# A nanobody against holo-[acyl-carrier-protein] synthase

We start with a 113-residue nanobody whose CDR loops rest on a largely helical surface of holo-[acyl-carrier-protein] synthase from Clostridia.

Here is the target: MIKGLGCDVCAISRMQKALEDSRFTDRFFTEYERGYIGARKNAAQTAAGIFAAKEAFVKALGTGFGPLGTRDIGIRHNEKGAPYYETTEKMLSAMAEAGAIRALLSVSHDGDTAMAVCILDDGA

And here is the starting design: QVQLVESGGGLVQPGRSLRLSCAASGYTSDIFYAAWYRQAPGKQRELVASILSNSFINYADSVKGRFTISRDNGKNTVYLQMNSLKPEDTAVYYCNVLPPDYWGQGTQVTVSS

Structure prediction before any mutation:
Amino acid sequence: MIKGLGCDVCAISRMQKALEDSRFTDRFFTEYERGYIGARKNAAQTAAGIFAAKEAFVKALGTGFGPLGTRDIGIRHNEKGAPYYETTEKMLSAMAEAGAIRALLSVSHDGDTAMAVCILDDGA
Amino acid sequence: QVQLVESGGGLVQPGRSLRLSCAASGYTSDIFYAAWYRQAPGKQRELVASILSNSFINYADSVKGRFTISRDNGKNTVYLQMNSLKPEDTAVYYCNVLPPDYWGQGTQVTVSS
């Protein structure tokens, strides 16, 4: 059963400006994410998608979860380039409060917009 | 030349409220991250509240349930609503934004019993 649904959009041009300041990336992206972003030809688009995915996860949780920072919510990409959540202990605890055991992710972009959708599911 | 100007500080009795404002001048792009810090005499500066988005709002444990951080639709002004003020909240309050990393000059809040 679906236990949560969240979506978010992030302007790629806004992220392009944010990436010019390493203090922003150090604070709001994991070390893995910073490396992945830095290896992409379109770093701003990739970072905007990752950021939207973090937002979508928190929106899917709703209210009443414990504090989560952006670096507590990891995004990775499989061999086909598809994004997914790297579920941490903090994420699992927050998901369990919502009655969910898995988080599904989709990211898309068009023009200056990156969009992410998160579905929380109980596995049934 | 970007400047952050805090306002709304002052002297209040315990249990009263104040609303701090942080206005950015000379800033032409959206702010991603905004925060309020405070520093009491003889203490280190501490984070009070931060907002990256409506999804990523954080508060110090000492102010949870009493303080609310927000920002306007234009994202160029950040607010801190401080309710149920205690003498322990007495400090200079600083606004911080990122990116880039800019700091205001601070506004004094004094809660006197």
């Amino acid at each position: 059963m679906i236990k949560g649904l969240g979506c978010d959009v992030c302007a790629i041009s806004r992220m392009q400006k944010a990436l010019e300041d390493s203090r922003f990336t150090d604070r709001f992206f994991t070390e893995y994410e910073r490396g992945y972003i830095g290896a992409r030809k379109n770093a701003a688009q990739t970072a905007a998608g990752i950021f939207a995915a973090k937002e979508a996860f928190v929106k899917a949780l709703g209210t009443g979860f414990g504090p989560l920072g952006t670096r507590d919510i990891g995004i990775r990409h499989n061999e086909k380039g598809a994004p997914y959540y790297e579920t941490t202990e903090k994420m699992l605890s927050a998901m369990a409060e919502a009655g969910a055991i898995r988080a599904l992710l989709s990211v898309s972009h068009d023009g200056d917009t990156a969009m992410a959708v998160c579905i929380l599911d109980d596995g049934a | 030349q970007v400047q952050l100007v805090e306002s709304g500080g002052g002297l209040v009795q315990p249990g009263r409220s104040l609303r701090l404002s942080c206005a950015a001048s000379g800033y032409t792009s959206d702010i991603f991250y905004a925060a309020w810090y405070r520093q009491a005499p003889g203490k280190q500066r501490e984070l009070v509240a931060s907002i990256l988005s409506n999804s990523f709002i954080n508060y110090a444990d000492s102010v949870k349930g009493r303080f609310t951080i927000s920002r306007d639709n234009g994202k160029n002004t950040v607010y801190l609503q401080m309710n149920s003020l205690k003498p322990e909240d007495t400090a200079v309050y600083y606004c911080n934004v990122l990116p880039p990393d800019y700091w205001g000059q601070g506004t004094q809040v004094t809660v006197s019993s």

Numbering is sequential along each chain, with no antibody scheme. In CDR1, F32 sits among the target's R14, M15, A18, F24 and F51. In CDR2, S53 and S55 hydrogen-bond to target E55, flanked by the binder's L52 and F56. In CDR3, L98 and D101 meet the helix carrying target R23.

Nothing here has been assayed: the structures and all effects on binding are computed. We build each mutant on the best design so far, the reference, and compare the two.

## Hydrophobic contacts across the loops

We begin with I31L+L52P, in CDR1 and CDR2. Judged against the reference, it confers greatly diminished predicted binding. The backbone of binder I31 hydrogen-bonds to target R14, and L52 rests on target F28 and F51, but the mutant cannot be placed reliably. Proline may distort CDR2, though we cannot separate the mutations.

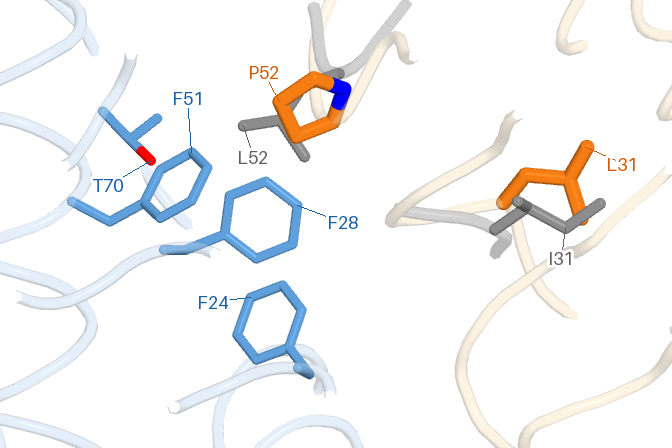
I31L+L52P near target F24, F28, F51 and T70, with old side chains gray, new ones orange and target residues blue. The close-ups each come from a single predicted structure, whose polar contacts are dashed; only those that persist from model to model count as bonds in the text.

The L98M mutant, in CDR3, is predicted to bind about as well as the reference. Methionine, similarly hydrophobic, keeps leucine's contacts with target R23, F24 and R27, while binder P99 loses touch with target D21. We keep leucine.

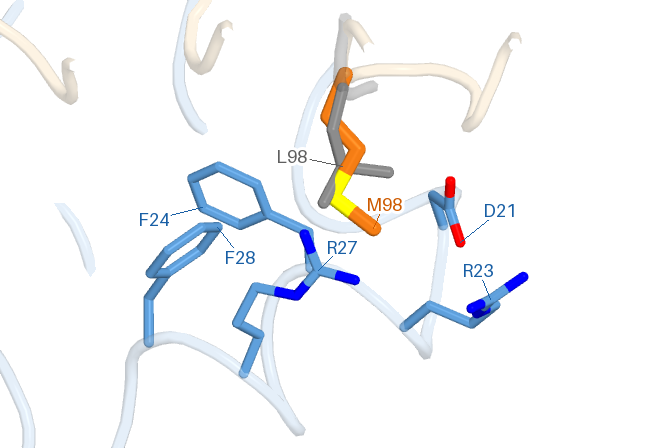
L98M beside target R23, F24 and R27.

For F56W, in CDR2, the predicted verdict is much worse binding. The phenylalanine lies among target K54, E55, V58, G69, T70 and I73; with tryptophan, no dependable binding arrangement emerges. Perhaps this site is particular about ring size.

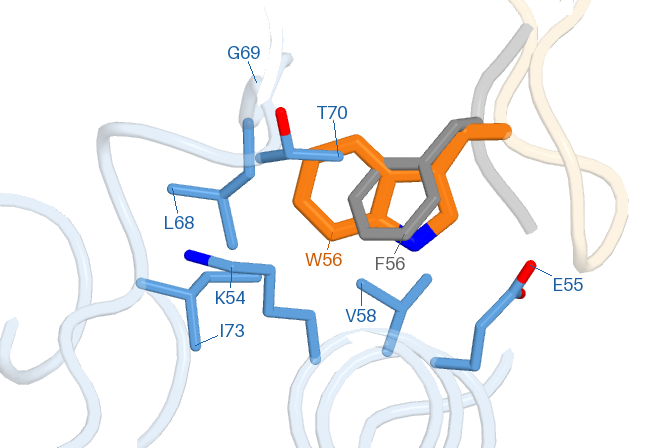
F56W laid onto the reference pose, among target K54, E55, V58, T70 and I73.

With F32W, in CDR1, the modelled interaction gains a great deal of strength. Tryptophan touches the same target residues as phenylalanine: R14, M15, A18, F24 and F51. Its broader ring plausibly fills this mostly hydrophobic site more completely. This mutant becomes our reference.

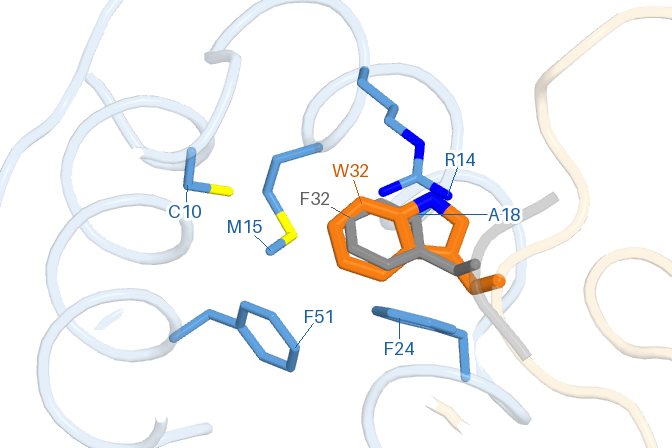
F32W among target R14, M15, A18, F24 and F51.

## CDR2 and the surface around target E55

F56V is predicted to destabilize the complex severely. The reference ring reaches from target K54 and V58 across to L68 and I73, whereas the valine mutant finds no convincing placement. A short, branched side chain probably cannot span that surface, so hydrophobicity alone seems insufficient.

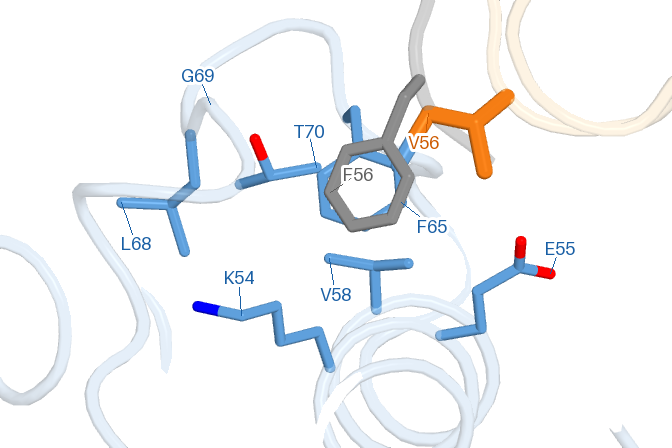
F56V near target K54, E55, V58, L68 and T70.

Against the reference, S53R+L98M confers diminished binding in the model. Arginine trades serine's hydrogen bond for salt bridges to target D8 and E55, hydrogen-bonds to the backbone of target V9, and leans on target F51 and E55. But it also approaches the positive target R14. Methionine keeps target R23, F24 and F28 while losing R27.

Elsewhere, binder Y37 gains a hydrogen bond to target R27, binder I31 loses its bond to target R14, and binder S55 leaves target V58. Since L98M alone is neutral on the starting design, we suspect the arginine. New salt bridges need not pay for what they disturb.

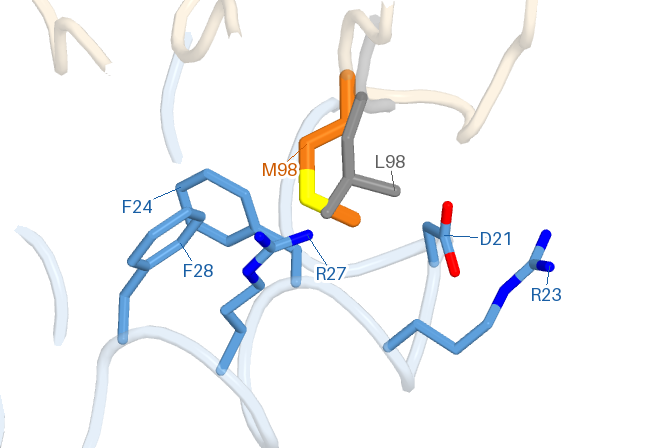
The L98M mutation of this pair, with target R23, F24, R27 and F28.

The S53F mutant is predicted to be a far weaker binder than the reference. It removes the hydroxyl that bonds to target E55, and its position on the target becomes uncertain. This spot appears to suit something small and polar.

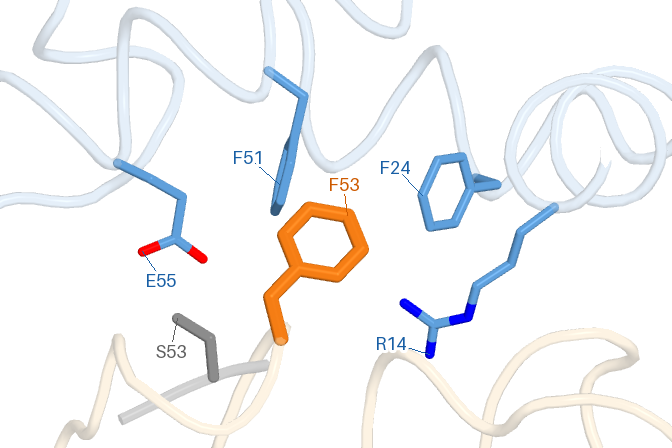
S53F laid onto the reference pose, near target R14, F24, F51 and E55.

For A34M+N54E, in CDR1 and CDR2, the computed verdict is improved binding. Neither position touches the target consistently, before or after, although binder D30 gains packing against target R14. The effect may be indirect; the contacts do not explain it or tell us which mutation matters. We carry both forward, alongside F32W.

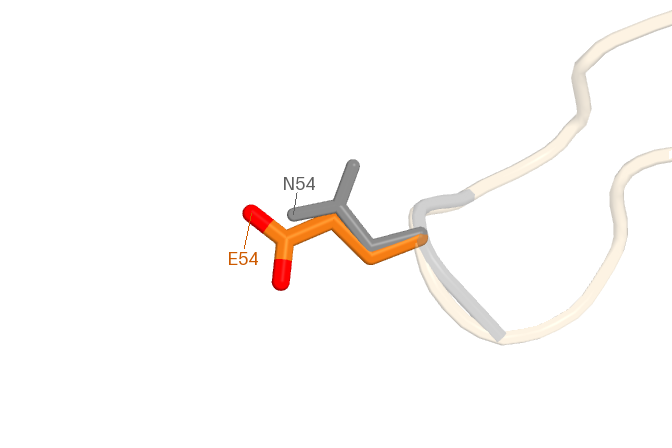
N54E, with no target residue close enough to be drawn.

## The patch around target F24 and F51

With W32Y, the modelled interaction loses much of its strength. Tyrosine keeps target R14, A18, F24 and F51 but gives up M15, and binder D30 loses its salt bridge to target R14. A smaller, more polar ring presumably fills the site less well.

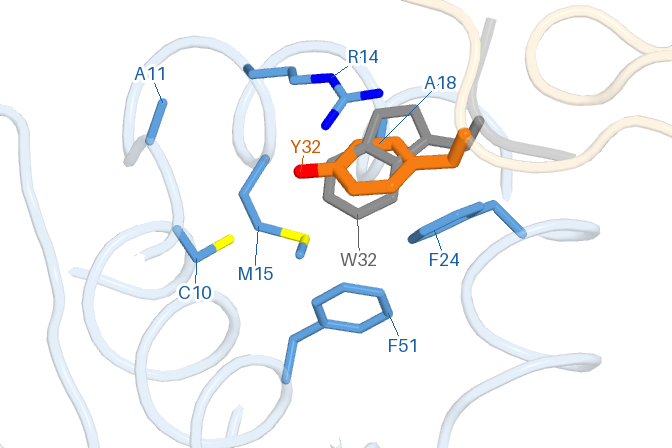
W32Y among target R14, M15, A18, F24 and F51.

L98P is expected to destabilize the complex greatly. Leucine covers target R23, F24, R27 and F28, and with proline we get no trustworthy structure of the complex. Proline both shortens the side chain's reach and constrains the backbone; either could be responsible.

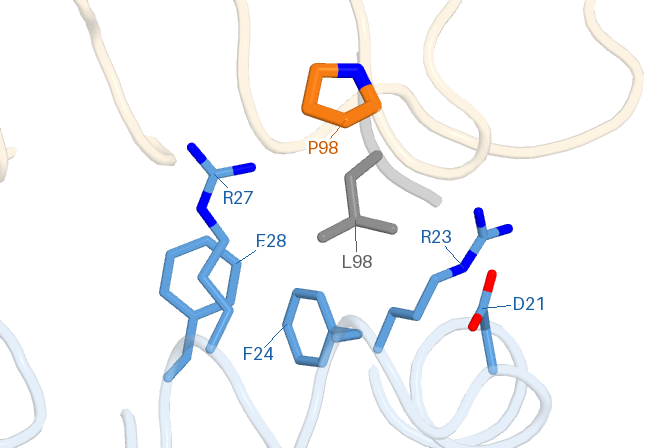
L98P beside target R23, F24, R27 and F28.

Compared with the reference, S53K confers sharply diminished predicted binding. Lysine lies against target F51 and gives up the hydrogen bond to target E55. Binder E54 now forms a salt bridge with target K59, but also nears the like-charged target D8. Even beside a glutamate, a long positive side chain seems a poor substitute for serine.

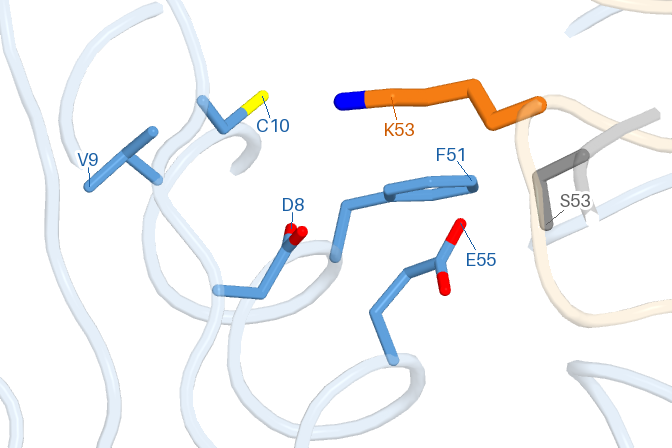
S53K near target D8, F51 and E55.

The L52H+S53A mutant is a much weaker binder by prediction, with no well-defined placement. Histidine puts a polar ring where leucine meets target F28 and F51, and alanine removes the hydroxyl facing target E55. Both changes could hurt, and we cannot apportion the loss.

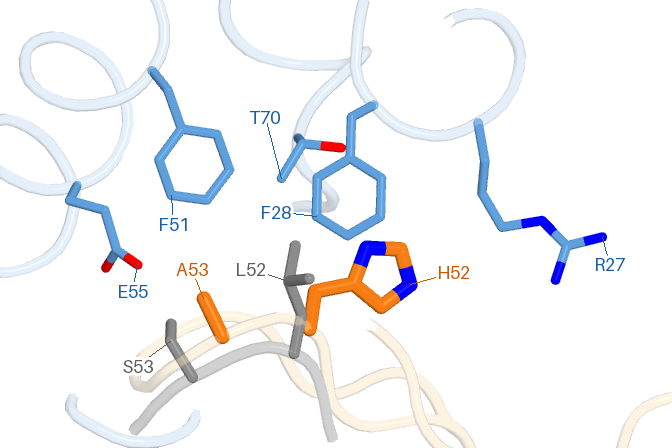
L52H+S53A near target F28, F51 and E55.

For W32Y+S55Q, the verdict is greatly worsened predicted binding. This time tyrosine keeps all of tryptophan's partners, including target M15. Glutamine keeps target V58 and reaches K59, but loses serine's hydrogen bond to target E55. Binder Y33 gains packing against target R27, and the binder's framework R71 approaches the like-charged target R14. W32Y is already costly alone, so the effect of S55Q remains open.

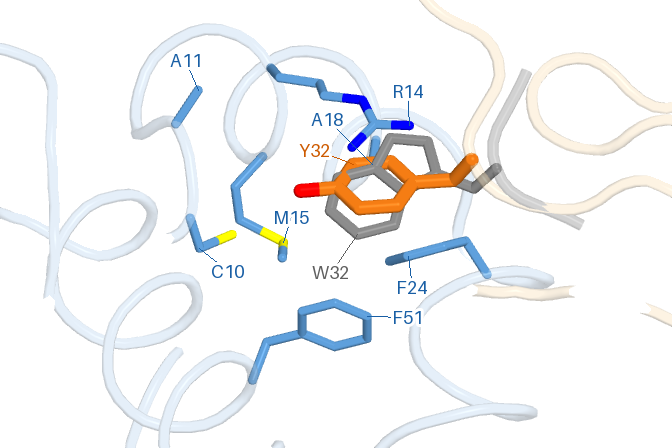
The W32Y mutation of this pair, with target R14, M15, A18, F24 and F51.

W32N strongly destabilizes the modelled complex. Small, polar asparagine makes no lasting contact in the site that tryptophan fills. Binder L98 also loses target R27 and F28, while binder I31 and Y33 settle against target R14 and R27, respectively. Together with phenylalanine and tyrosine, this suggests that position 32 needs a broad aromatic surface.

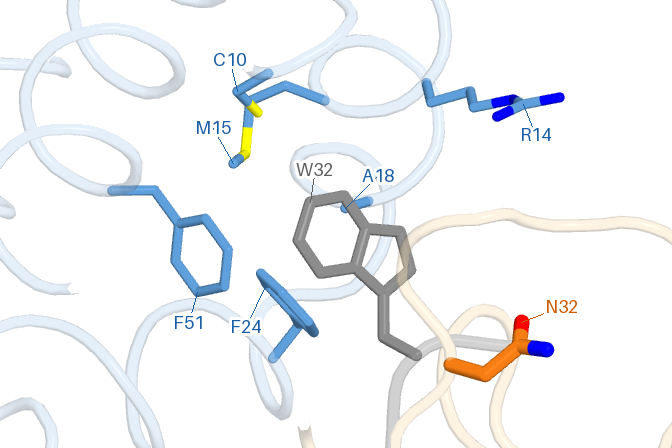
W32N with target R14, M15, A18, F24 and F51.

## The CDR2 and CDR3 flanks

With L52P+L98D, the predicted interaction loses a great deal of strength, and the nanobody cannot be positioned with confidence. Both leucines normally touch target F28 and its aromatic neighbours. Proline may bend CDR2, and aspartate probably suits those rings poorly despite the nearby target arginines, but neither mutation is isolated here.

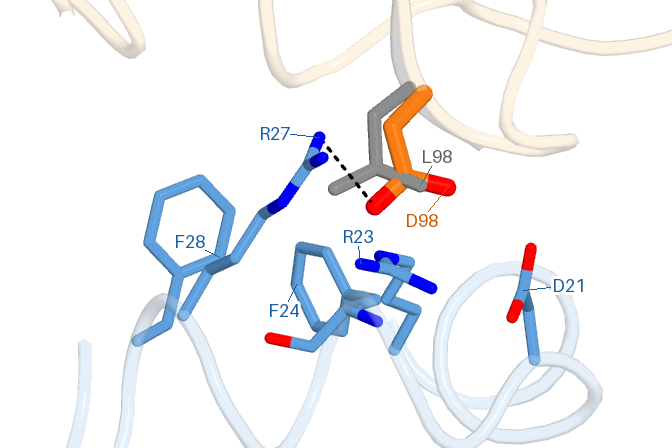
The L98D mutation of this pair, beside target R23, F24, R27 and F28.

F56W, now on the current reference, is again predicted to destabilize the complex severely. Here we have a structure to inspect. Tryptophan keeps target K54, E55, V58, T70 and I73, loses G69, and hydrogen-bonds to the backbone of target L68; binder Y33 adds packing against target R27. These contacts do not explain so large a loss, though a strained fit is possible.

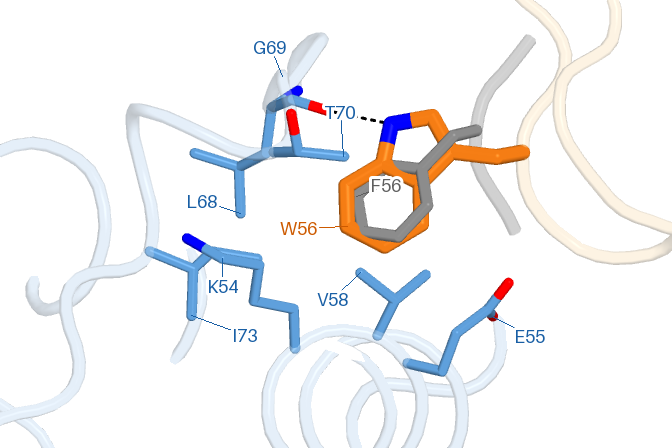
F56W among target K54, V58, L68, G69, T70 and I73.

Judged against the reference, D101W in CDR3 confers much poorer predicted binding. Aspartate lies against target R23 and forms a salt bridge with it, whereas the mutant has no reliable binding mode. Lost charge, added bulk or both may be the cause.

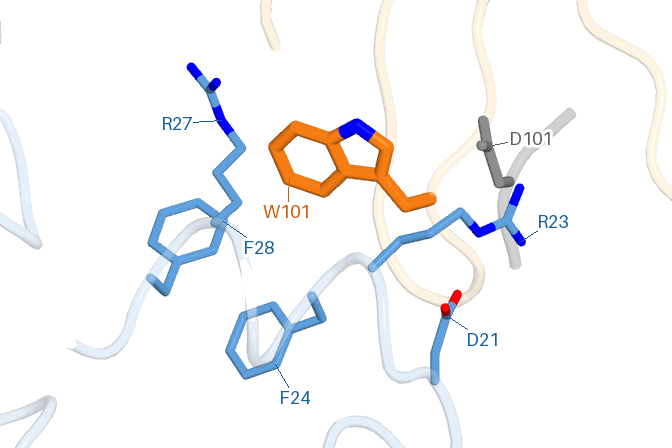
D101W near target D21, R23, F24 and R27.

## The whole interface

The best design overall is F32W+A34M+N54E. It is predicted to bind far better than the start, and its interface is modelled with confidence.

Here is its sequence: QVQLVESGGGLVQPGRSLRLSCAASGYTSDIWYMAWYRQAPGKQRELVASILSESFINYADSVKGRFTISRDNGKNTVYLQMNSLKPEDTAVYYCNVLPPDYWGQGTQVTVSS

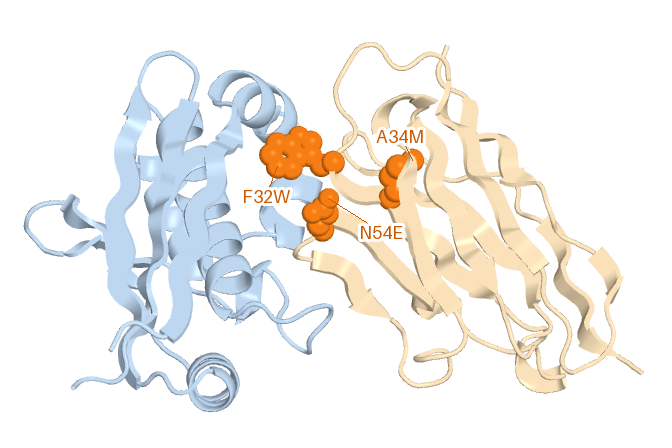
The whole complex, target pale blue and binder pale orange, with the side chains of F32W+A34M+N54E as orange spheres.

So what does this target want from a binder? The predictions favor tryptophan at 32, against target M15, A18, F24 and F51, but phenylalanine at 56, against target V58 and I73. They favor leucine at 52 and leucine at 98 on the aromatic patch around target F28, with methionine tolerated at 98 in the starting design.

Around that core, the favored design keeps serines at 53 and 55 for target E55, and aspartates at 30 and 101 for target R14 and R23. Of these, only 53 and 101 are tested individually. Binder M34 and E54 help as a pair, without a steady contact of their own.

The predictions argue against smaller side chains at 32, tryptophan or valine at 56, bulky or positive residues at 53, proline in place of the interface leucines, and a large neutral ring at 101. Above all, they favor matching each side chain to its own site: the same change from phenylalanine to tryptophan helps greatly at 32 and costs greatly at 56.